Mutating a helical minibinder against a YopX domain protein

The target was a YopX protein domain-containing protein from Eubacteriales Family XIII. Incertae Sedis, and the sequence used may represent a single domain of it.

Target sequence: MAIKKISLKIKKHEEPDAIVGAWLTQKDLKEIEASVGEFIYASIGWSGSKSCRAKILGILPESEAGTVGLTEDRIYEGNFKEGETCRVWKHTIWF

Starting binder, 72 residues: DKKMIIAYLKAQIKNARRRMRKSKHILRQLIKKGASLRKIMNAFHLFGQLDQIDEENIRALQRMLEAVEAMN

Predicted complex (target, then binder):
Amino acid sequence: MAIKKISLKIKKHEEPDAIVGAWLTQKDLKEIEASVGEFIYASIGWSGSKSCRAKILGILPESEAGTVGLTEDRIYEGNFKEGETCRVWKHTIWF
Amino acid sequence: DKKMIIAYLKAQIKNARRRMRKSKHILRQLIKKGASLRKIMNAFHLFGQLDQIDEENIRALQRMLEAVEAMN
Repeated sequence: MAIKKISLKIKKHEEPDAIVGAWLTQKDLKEIEASVGEFIYASIGWSGSKSCRAKILGILPESEAGTVGLTEDRIYEGNFKEGETCRVWKHTIWF
Repeated sequence: DKKMIIAYLKAQIKNARRRMRKSKHILRQLIKKGASLRKIMNAFHLFGQLDQIDEENIRALQRMLEAVEAMN
């Protein structure tokens, strides 16, 4: 089973009461075959030492193509910095 | 090669467990800082769903690690 992964630039995204959240453009969501309400995995490197999980909470304007919005707690979980490029894919159970 | 596969599997397990520990820390900090009840309950629910997925993936990774280590 091939998992579709894309490279996106990390940007902090804030909304009232939002947590564990991610936002992508509709184009990028289509590329990873994911929808709002589903989960993503974001990682830098191969080991998972810089990685986080998030729920897709909404859609970014297409002018923000190539970015992933993350709530601050996701940037913390991933040991990320804004502006770093991560690999993003649909988070699912392996078999 | 075998050594690289073992290192990869061990790293993935270690870091999945780290993420679950960070989830507990995040939840404690939300409560301590007086975040809204809605935000706390959302975090609790979402971490539960995510940890369930990661626990299944850890079990799969452990099975693969055992199989690879048995290949002598």

The target site spread across strands carrying F39, Y41 and R53, a helix carrying D73, Y76 and E77, and loops around D17–V20, W46–S49 and H91–F95. The binder lay against it with two helices. All structures and binding outcomes here were computed, and none was measured. Each mutant was made from the template, meaning the best design up to that point. Mutations were always in the binder, and target residues are identified as such.

1. S23P/N42D. S23 in helix 1 hydrogen-bonded to target R53, while N42 in helix 2 grazed target D17 and I19. The mutant was predicted to be neither stronger nor weaker than the template, which was kept. Proline gave up the hydrogen bond and D42 only brushed target I19, suggesting that neither original side chain was essential. Binder Y8, A11 and Q12 also lost contacts with target W46 and S47, at no evident net cost.

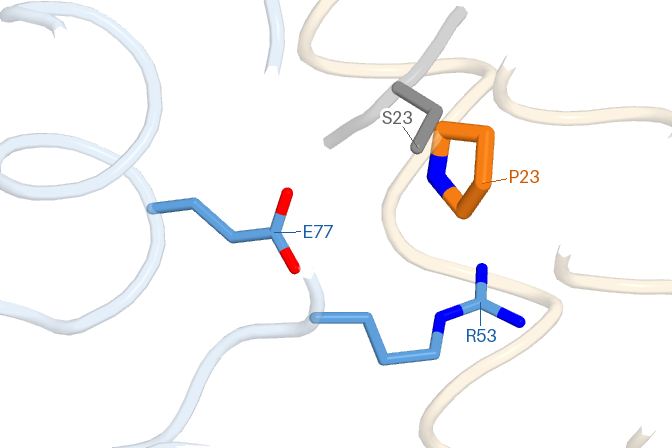
S23P near target R53 and E77, with the old side chain in gray, the new one in orange and target residues in blue. Here and below, any dashes link polar atoms that lie close in one sampled model; only those that persist from model to model count as bonds in the text.

2. F47V/D54Y. In helix 2, F47 packed against target V20, and D54 formed a salt bridge with target R53 and a hydrogen bond with target H91. Predicted binding went down. V47 made no lasting contact, while Y54 lay against target R53 and hydrogen-bonded to target E77. The shortened hydrophobic side chain, the lost charge pair or both could have been responsible.

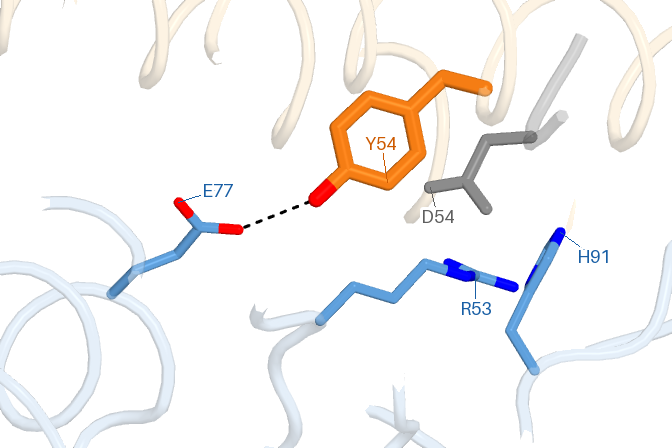
D54Y with target R53, E77 and H91.

3. E56N. E56 in helix 2 rested against target I93. The mutation left the design binding no differently in the model. The shorter asparagine hardly reached that isoleucine, so the contact and the negative charge both appeared dispensable.

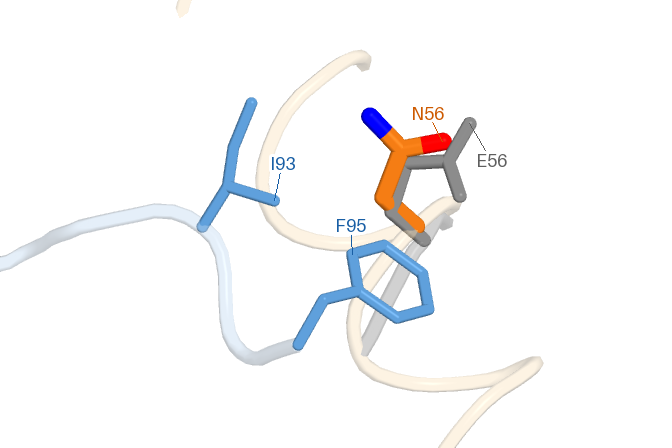
E56N beside target I93 and F95.

4. R18Y/E56D. R18 in helix 1 hydrogen-bonded to the backbone of target G48, S49 and E77, and E56 touched target I93. This mutant was predicted to perform worse than the template. Neither new residue held a steady contact. Since E56N had been tolerated, the likelier cause was losing arginine, whose guanidinium group can donate to several backbone carbonyls at once.

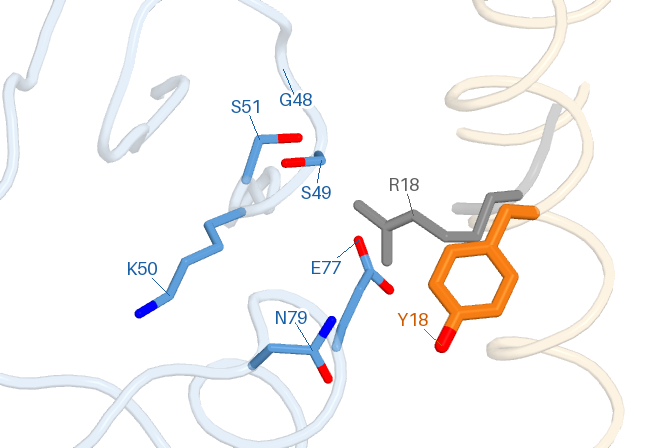
R18Y with target G48, S49 and E77.

5. L46F. L46 in helix 2 sat against target V20, F39 and K55. The mutation was predicted to be detrimental to binding. F46 kept target V20 and K55 but traded target F39 for L57, and contacts with the target's W46 loop were lost. The rigid ring probably fitted this spot less well than leucine.

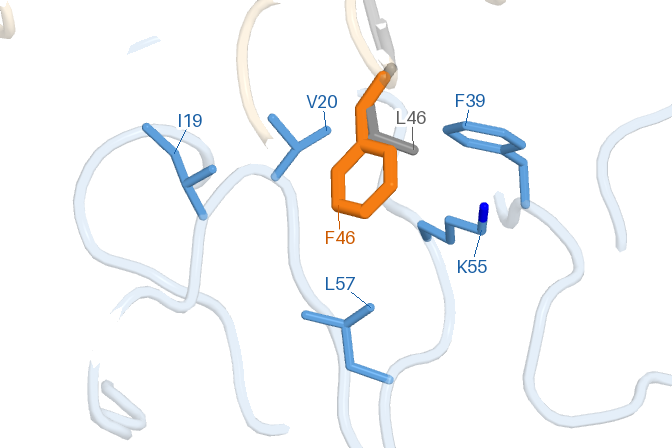
L46F among target V20, F39, K55 and L57.

6. A43S/D51N. In helix 2, A43 packed on target I19 and D51 formed a salt bridge with target R53. The mutant was the weaker binder by prediction. S43 still touched target I19, but N51 had no stable partner. A hydroxyl against a hydrophobic side chain and a missing charge were both plausible costs, and they were not tested separately.

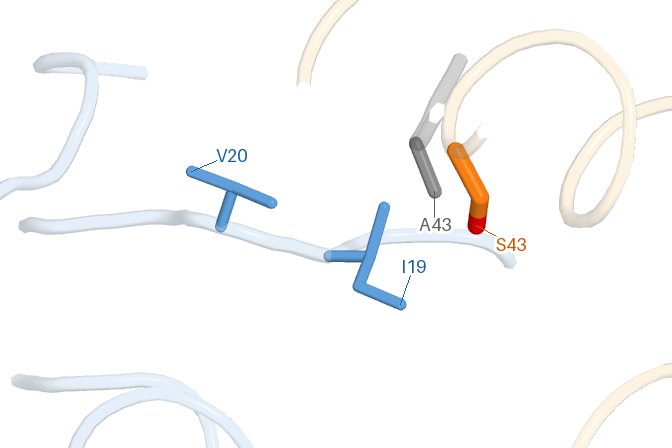
A43S next to target I19 and V20.

7. A7G/L61I. A7 in helix 1 skimmed target W46, and L61 in helix 2 leaned on target W94. Computed binding stayed put. G7 lost the marginal contact and I61 preserved the tryptophan packing, so these edges of the interface seemed to accept small changes.

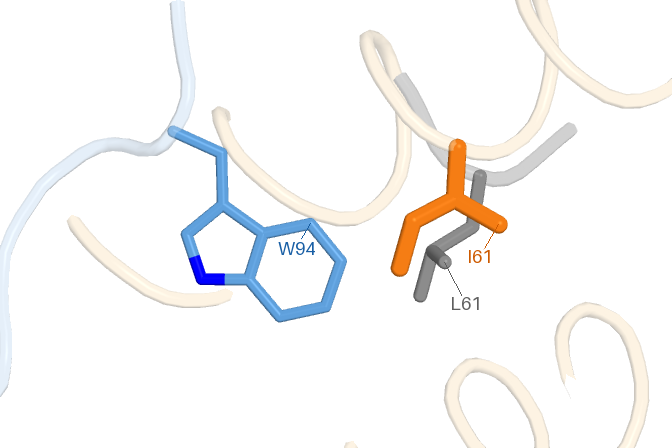
L61I beside target W94.

8. A43V/L46F. A43 contacted target I19, and L46 contacted target V20, F39 and K55. Together the mutations made the design bind far worse in the model. V43 stayed on target I19 and F46 lost target F39, while binder H25 and I26 came away from the target helix. The drop exceeded that for L46F alone, suggesting that extra bulk at 43 compounded the crowding.

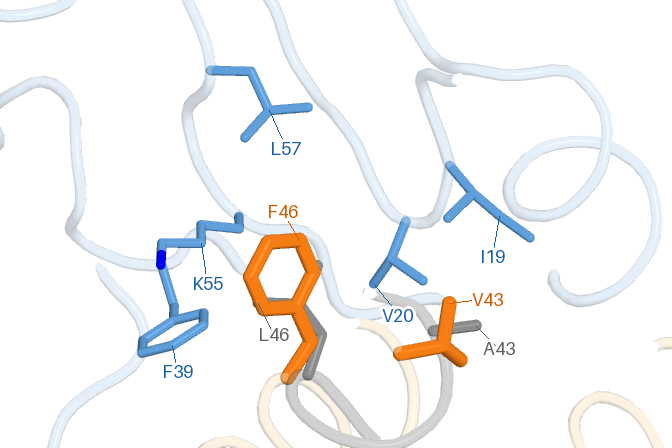
L46F and A43V with target I19, V20, F39 and K55.

9. N57E. N57 in helix 2 hydrogen-bonded to the backbone of target T92 and W94 and packed on target I93 and W94. The mutant's predicted performance was on par with the template, and it was not adopted. E57 instead formed a salt bridge with target R53 and touched target F95. The new charge pair may have offset the lost backbone bonds.

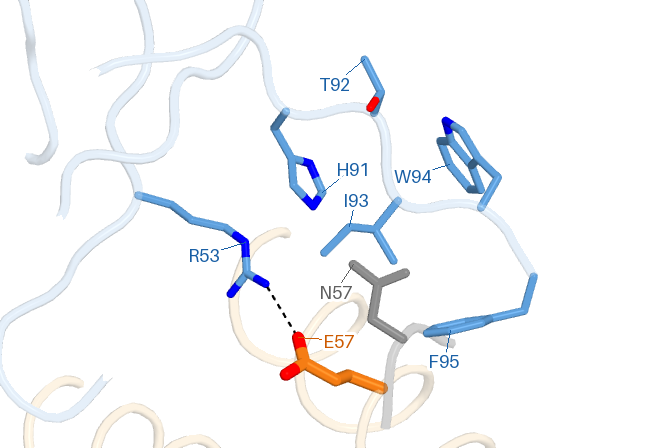
N57E with target R53 and the H91–F95 loop.

10. I26M/K39N. I26 in helix 1 packed on target D73 and Y76, and K39 in helix 2 lay along target D17 and I19. The pair was predicted to harm binding. M26 kept only target D73, and N39 scarcely reached its former partners. Binder R18, R19 and K22 also lost contacts with target Y76 or E77, so weaker packing may have loosened helix 1.

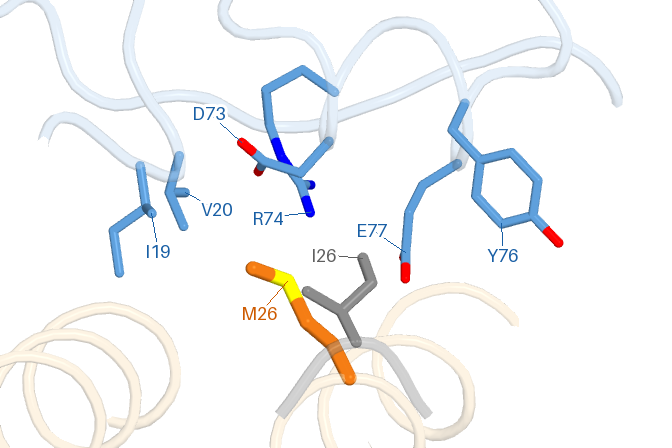
I26M near target D73, Y76 and E77.

11. K39I/A60I. K39 packed on target D17 and I19, while A60 in helix 2 lightly touched target W94. The mutant came out neither stronger nor weaker in the prediction. I39 retained both contacts and I60 packed on the tryptophan, although binder K22 and I26 lost some packing. Position 39 apparently could manage without a positive charge, at least alongside A60I.

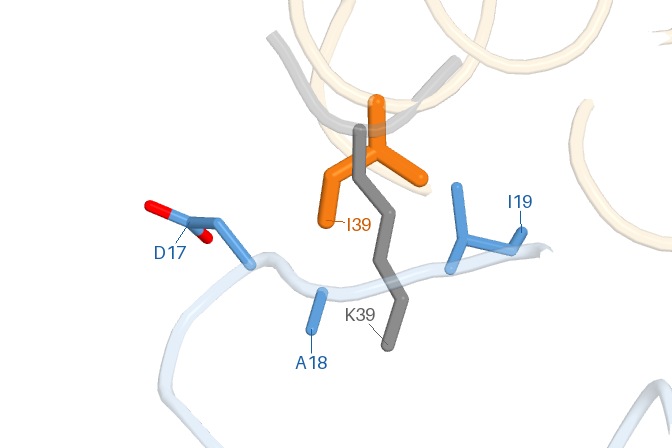
K39I with target D17, A18 and I19.

12. N15D. N15 in helix 1 hydrogen-bonded to the backbone of target S47 and packed on target G48 and S49. Predicted binding fell. D15 kept target G48 and hydrogen-bonded to target S51, but the bond to target S47 vanished, as did the loop bonds from binder Q12. Aspartate lacks the amide hydrogen-bond donor that this stretch of backbone probably required.

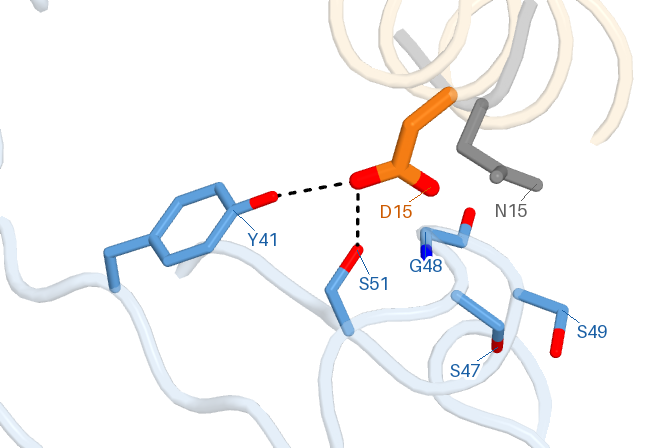
N15D with target S47, G48, S49 and S51.

13. R38K/K39E. At the start of helix 2, R38 packed on target D17, and K39 on target D17 and I19. The mutations made the design a poorer binder in the model. K38 had no persistent contact, and E39 placed a negative charge near target D17. Repulsion and lost packing were likely contributors, though the two mutations could not be disentangled.

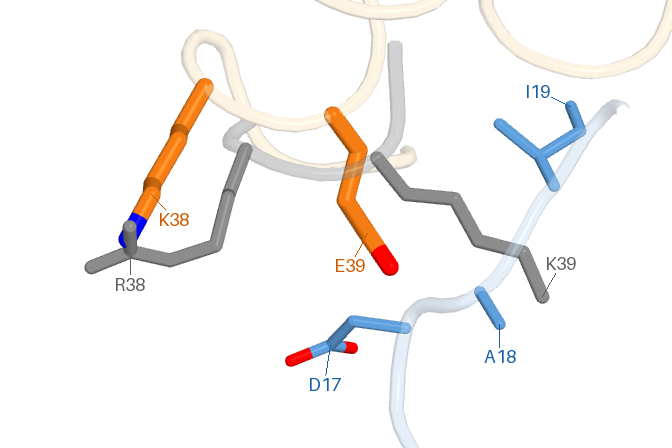
K39E and R38K near target D17 and I19.

14. F47Y/L50Y. F47 touched target V20. L50, also in helix 2, packed on target F39 and R53 and hydrogen-bonded to the latter through its own backbone. The mutant was predicted to underperform the template. Y47 added hydrogen bonds to target D73 and R74, and Y50 to target R74 and E77, while leaving target F39. The richer contacts did not explain the decline, although burying bulky polar rings may have been costly.

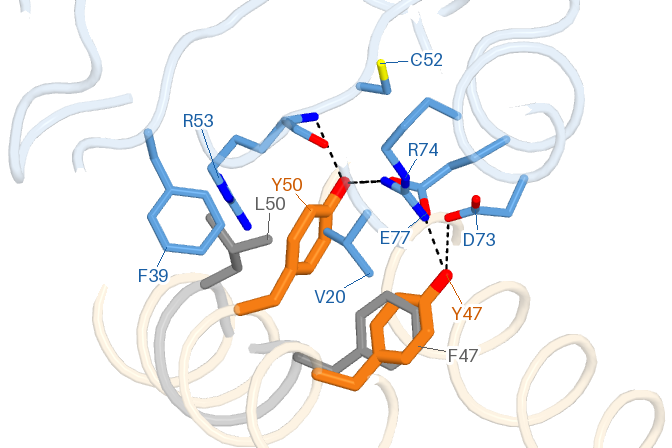
L50Y and F47Y with target V20, F39, R53, D73, R74 and E77.

15. M20Y/N57L. M20 in helix 1 grazed target R53, and N57 bonded to the backbone of target T92 and W94. The pair was predicted to be severely detrimental. Y20 found no steady partner, L57 only brushed target R53, and binder R18 lost bonds to target G48 and E77. Unlike glutamate, leucine offered no polar replacement for the lost bonds, but the tyrosine could also have contributed.

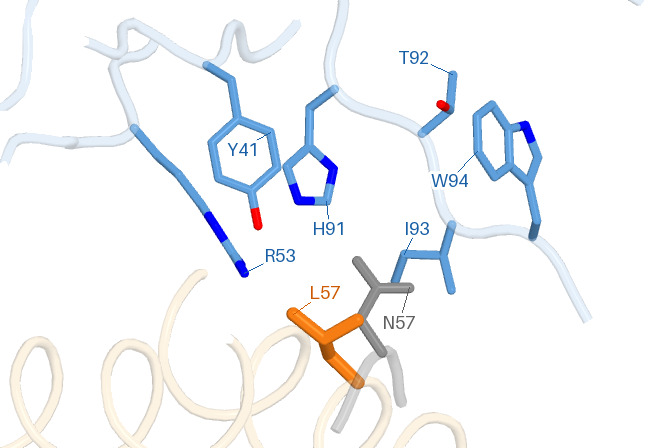
N57L with target R53, T92, I93 and W94.

16. R18K/K22E. R18 bonded to the backbone of target G48, S49 and E77. K22, a turn further along helix 1, hydrogen-bonded to target N79 and the Y76 backbone and packed on target Y76 and E77. The mutant was a much weaker binder by prediction. K18 kept only the bond to target S49. E22 formed salt bridges with target R53 and R74 but sat near the like-charged target E77. The new pairs apparently could not make up for the lost hydrogen bonds.

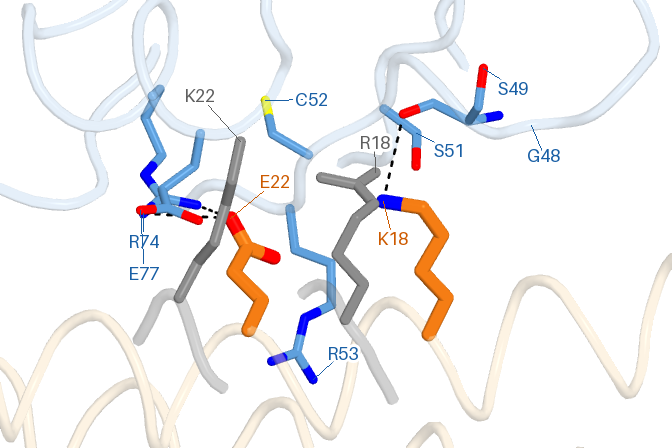
K22E and R18K with target G48, S49, R53, R74 and E77.

17. Y8L/I53L. Y8 in helix 1 packed on target W46, and I53 in helix 2 on target H91 and I93. Computed binding decreased. L8 hardly met the tryptophan, L53 kept only target H91, and binder Q12 and D54 lost hydrogen bonds. Thinner packing at either position could have accounted for this.

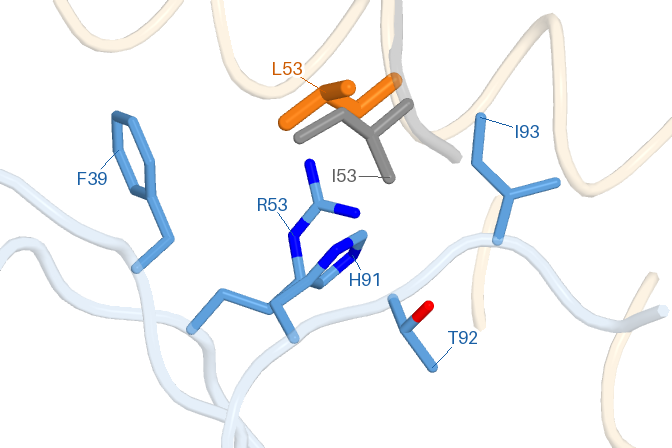
I53L with target H91 and I93.

18. F47L. F47 packed against target V20. The mutation made the design bind better in the model, and this mutant became the template. L47 kept the contact, binder D54 gained packing on target R53, and binder L46 lost target F39. These small shifts did not clearly explain the gain. Leucine may have let the helix settle better than an aromatic ring did, while still reaching target V20, as valine had not.

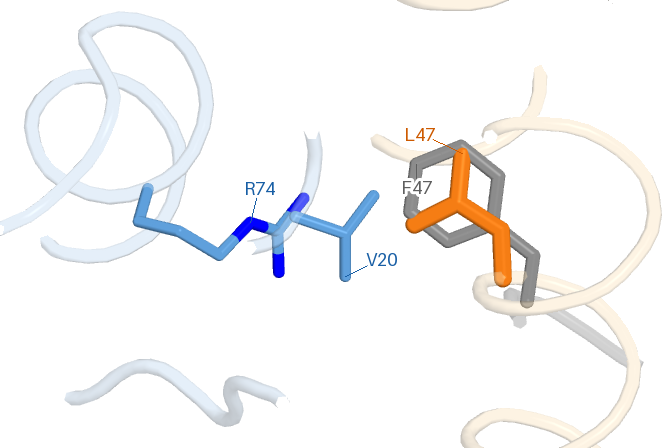
F47L beside target V20 and R74.

19. L50T/I53M. In the F47L template, L50 packed on target F39 and R53, with a backbone hydrogen bond to the latter, and I53 packed on target F39, H91 and I93. The mutant was predicted to outperform the template and replaced it. T50 kept both packing contacts without the hydrogen bond, and M53 exchanged target I93 for R53. Binder S23, N42 and A60 gained contacts with target E77, D17 and W94, respectively, while binder D51 lost its salt bridge. A smaller residue beside a flexible methionine may have fitted the strands more closely, but neither mutation was tested alone.

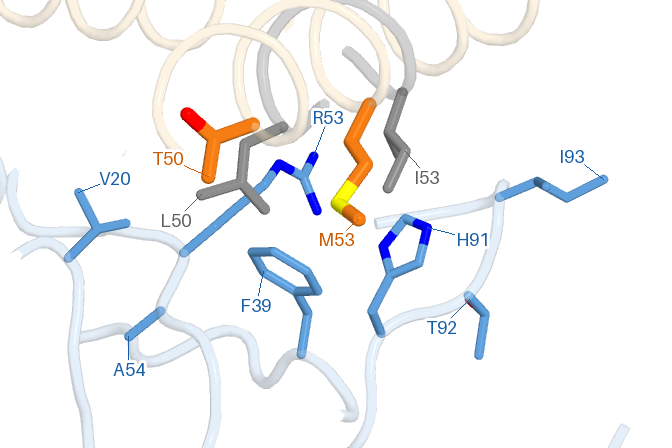
L50T and I53M with target F39, R53, H91 and I93.

The best design overall carried F47L/L50T/I53M. It was predicted to bind far better than the starting design, with a confidently modelled interface.

Final sequence: DKKMIIAYLKAQIKNARRRMRKSKHILRQLIKKGASLRKIMNAFHLLGQTDQMDEENIRALQRMLEAVEAMN

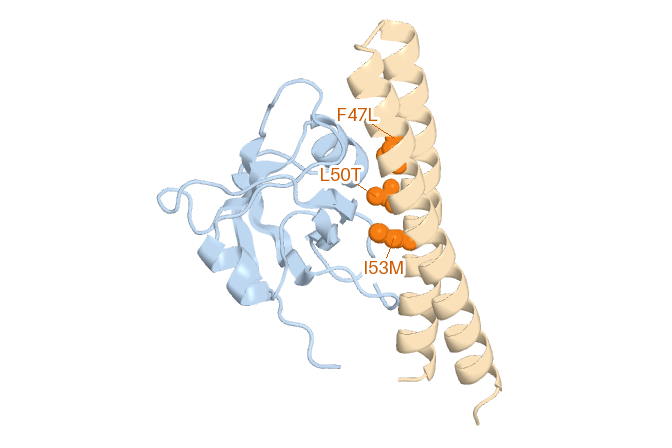
The final complex, with the target in pale blue, the binder in pale orange and side chains changed from the start as orange spheres.

On helix 1, the predictions favored hydrogen-bond donors facing the target's exposed backbone: N15 at target S47, R18 at target G48, S49 and E77, and K22 at target Y76. Binder Q12 and R19 added polar contacts, and Y8 and I26 supplied packing on target W46 and Y76. On helix 2, they favored modest, nonaromatic side chains: A43 against target I19, L46 and L47 against target V20, and T50 with M53 over target F39 and R53. Binder R38 and D54 paired with the opposite charges of target D17 and R53, and position 57 accepted either asparagine or glutamate. Binder positions 7, 23, 42, 56, 60 and 61 tolerated the changes that left predicted binding level.

The predictions disfavored aspartate at binder position 15 and phenylalanine at 46. With less certainty, because the mutations came in pairs, they also argued against replacing R18 or A43, acidic residues at 22 or 39, tyrosines at 47 and 50, and leucine at 57. Added hydrogen bonds or salt bridges did not by themselves improve predicted binding, and the gains came from reshaping the packing in the middle of helix 2.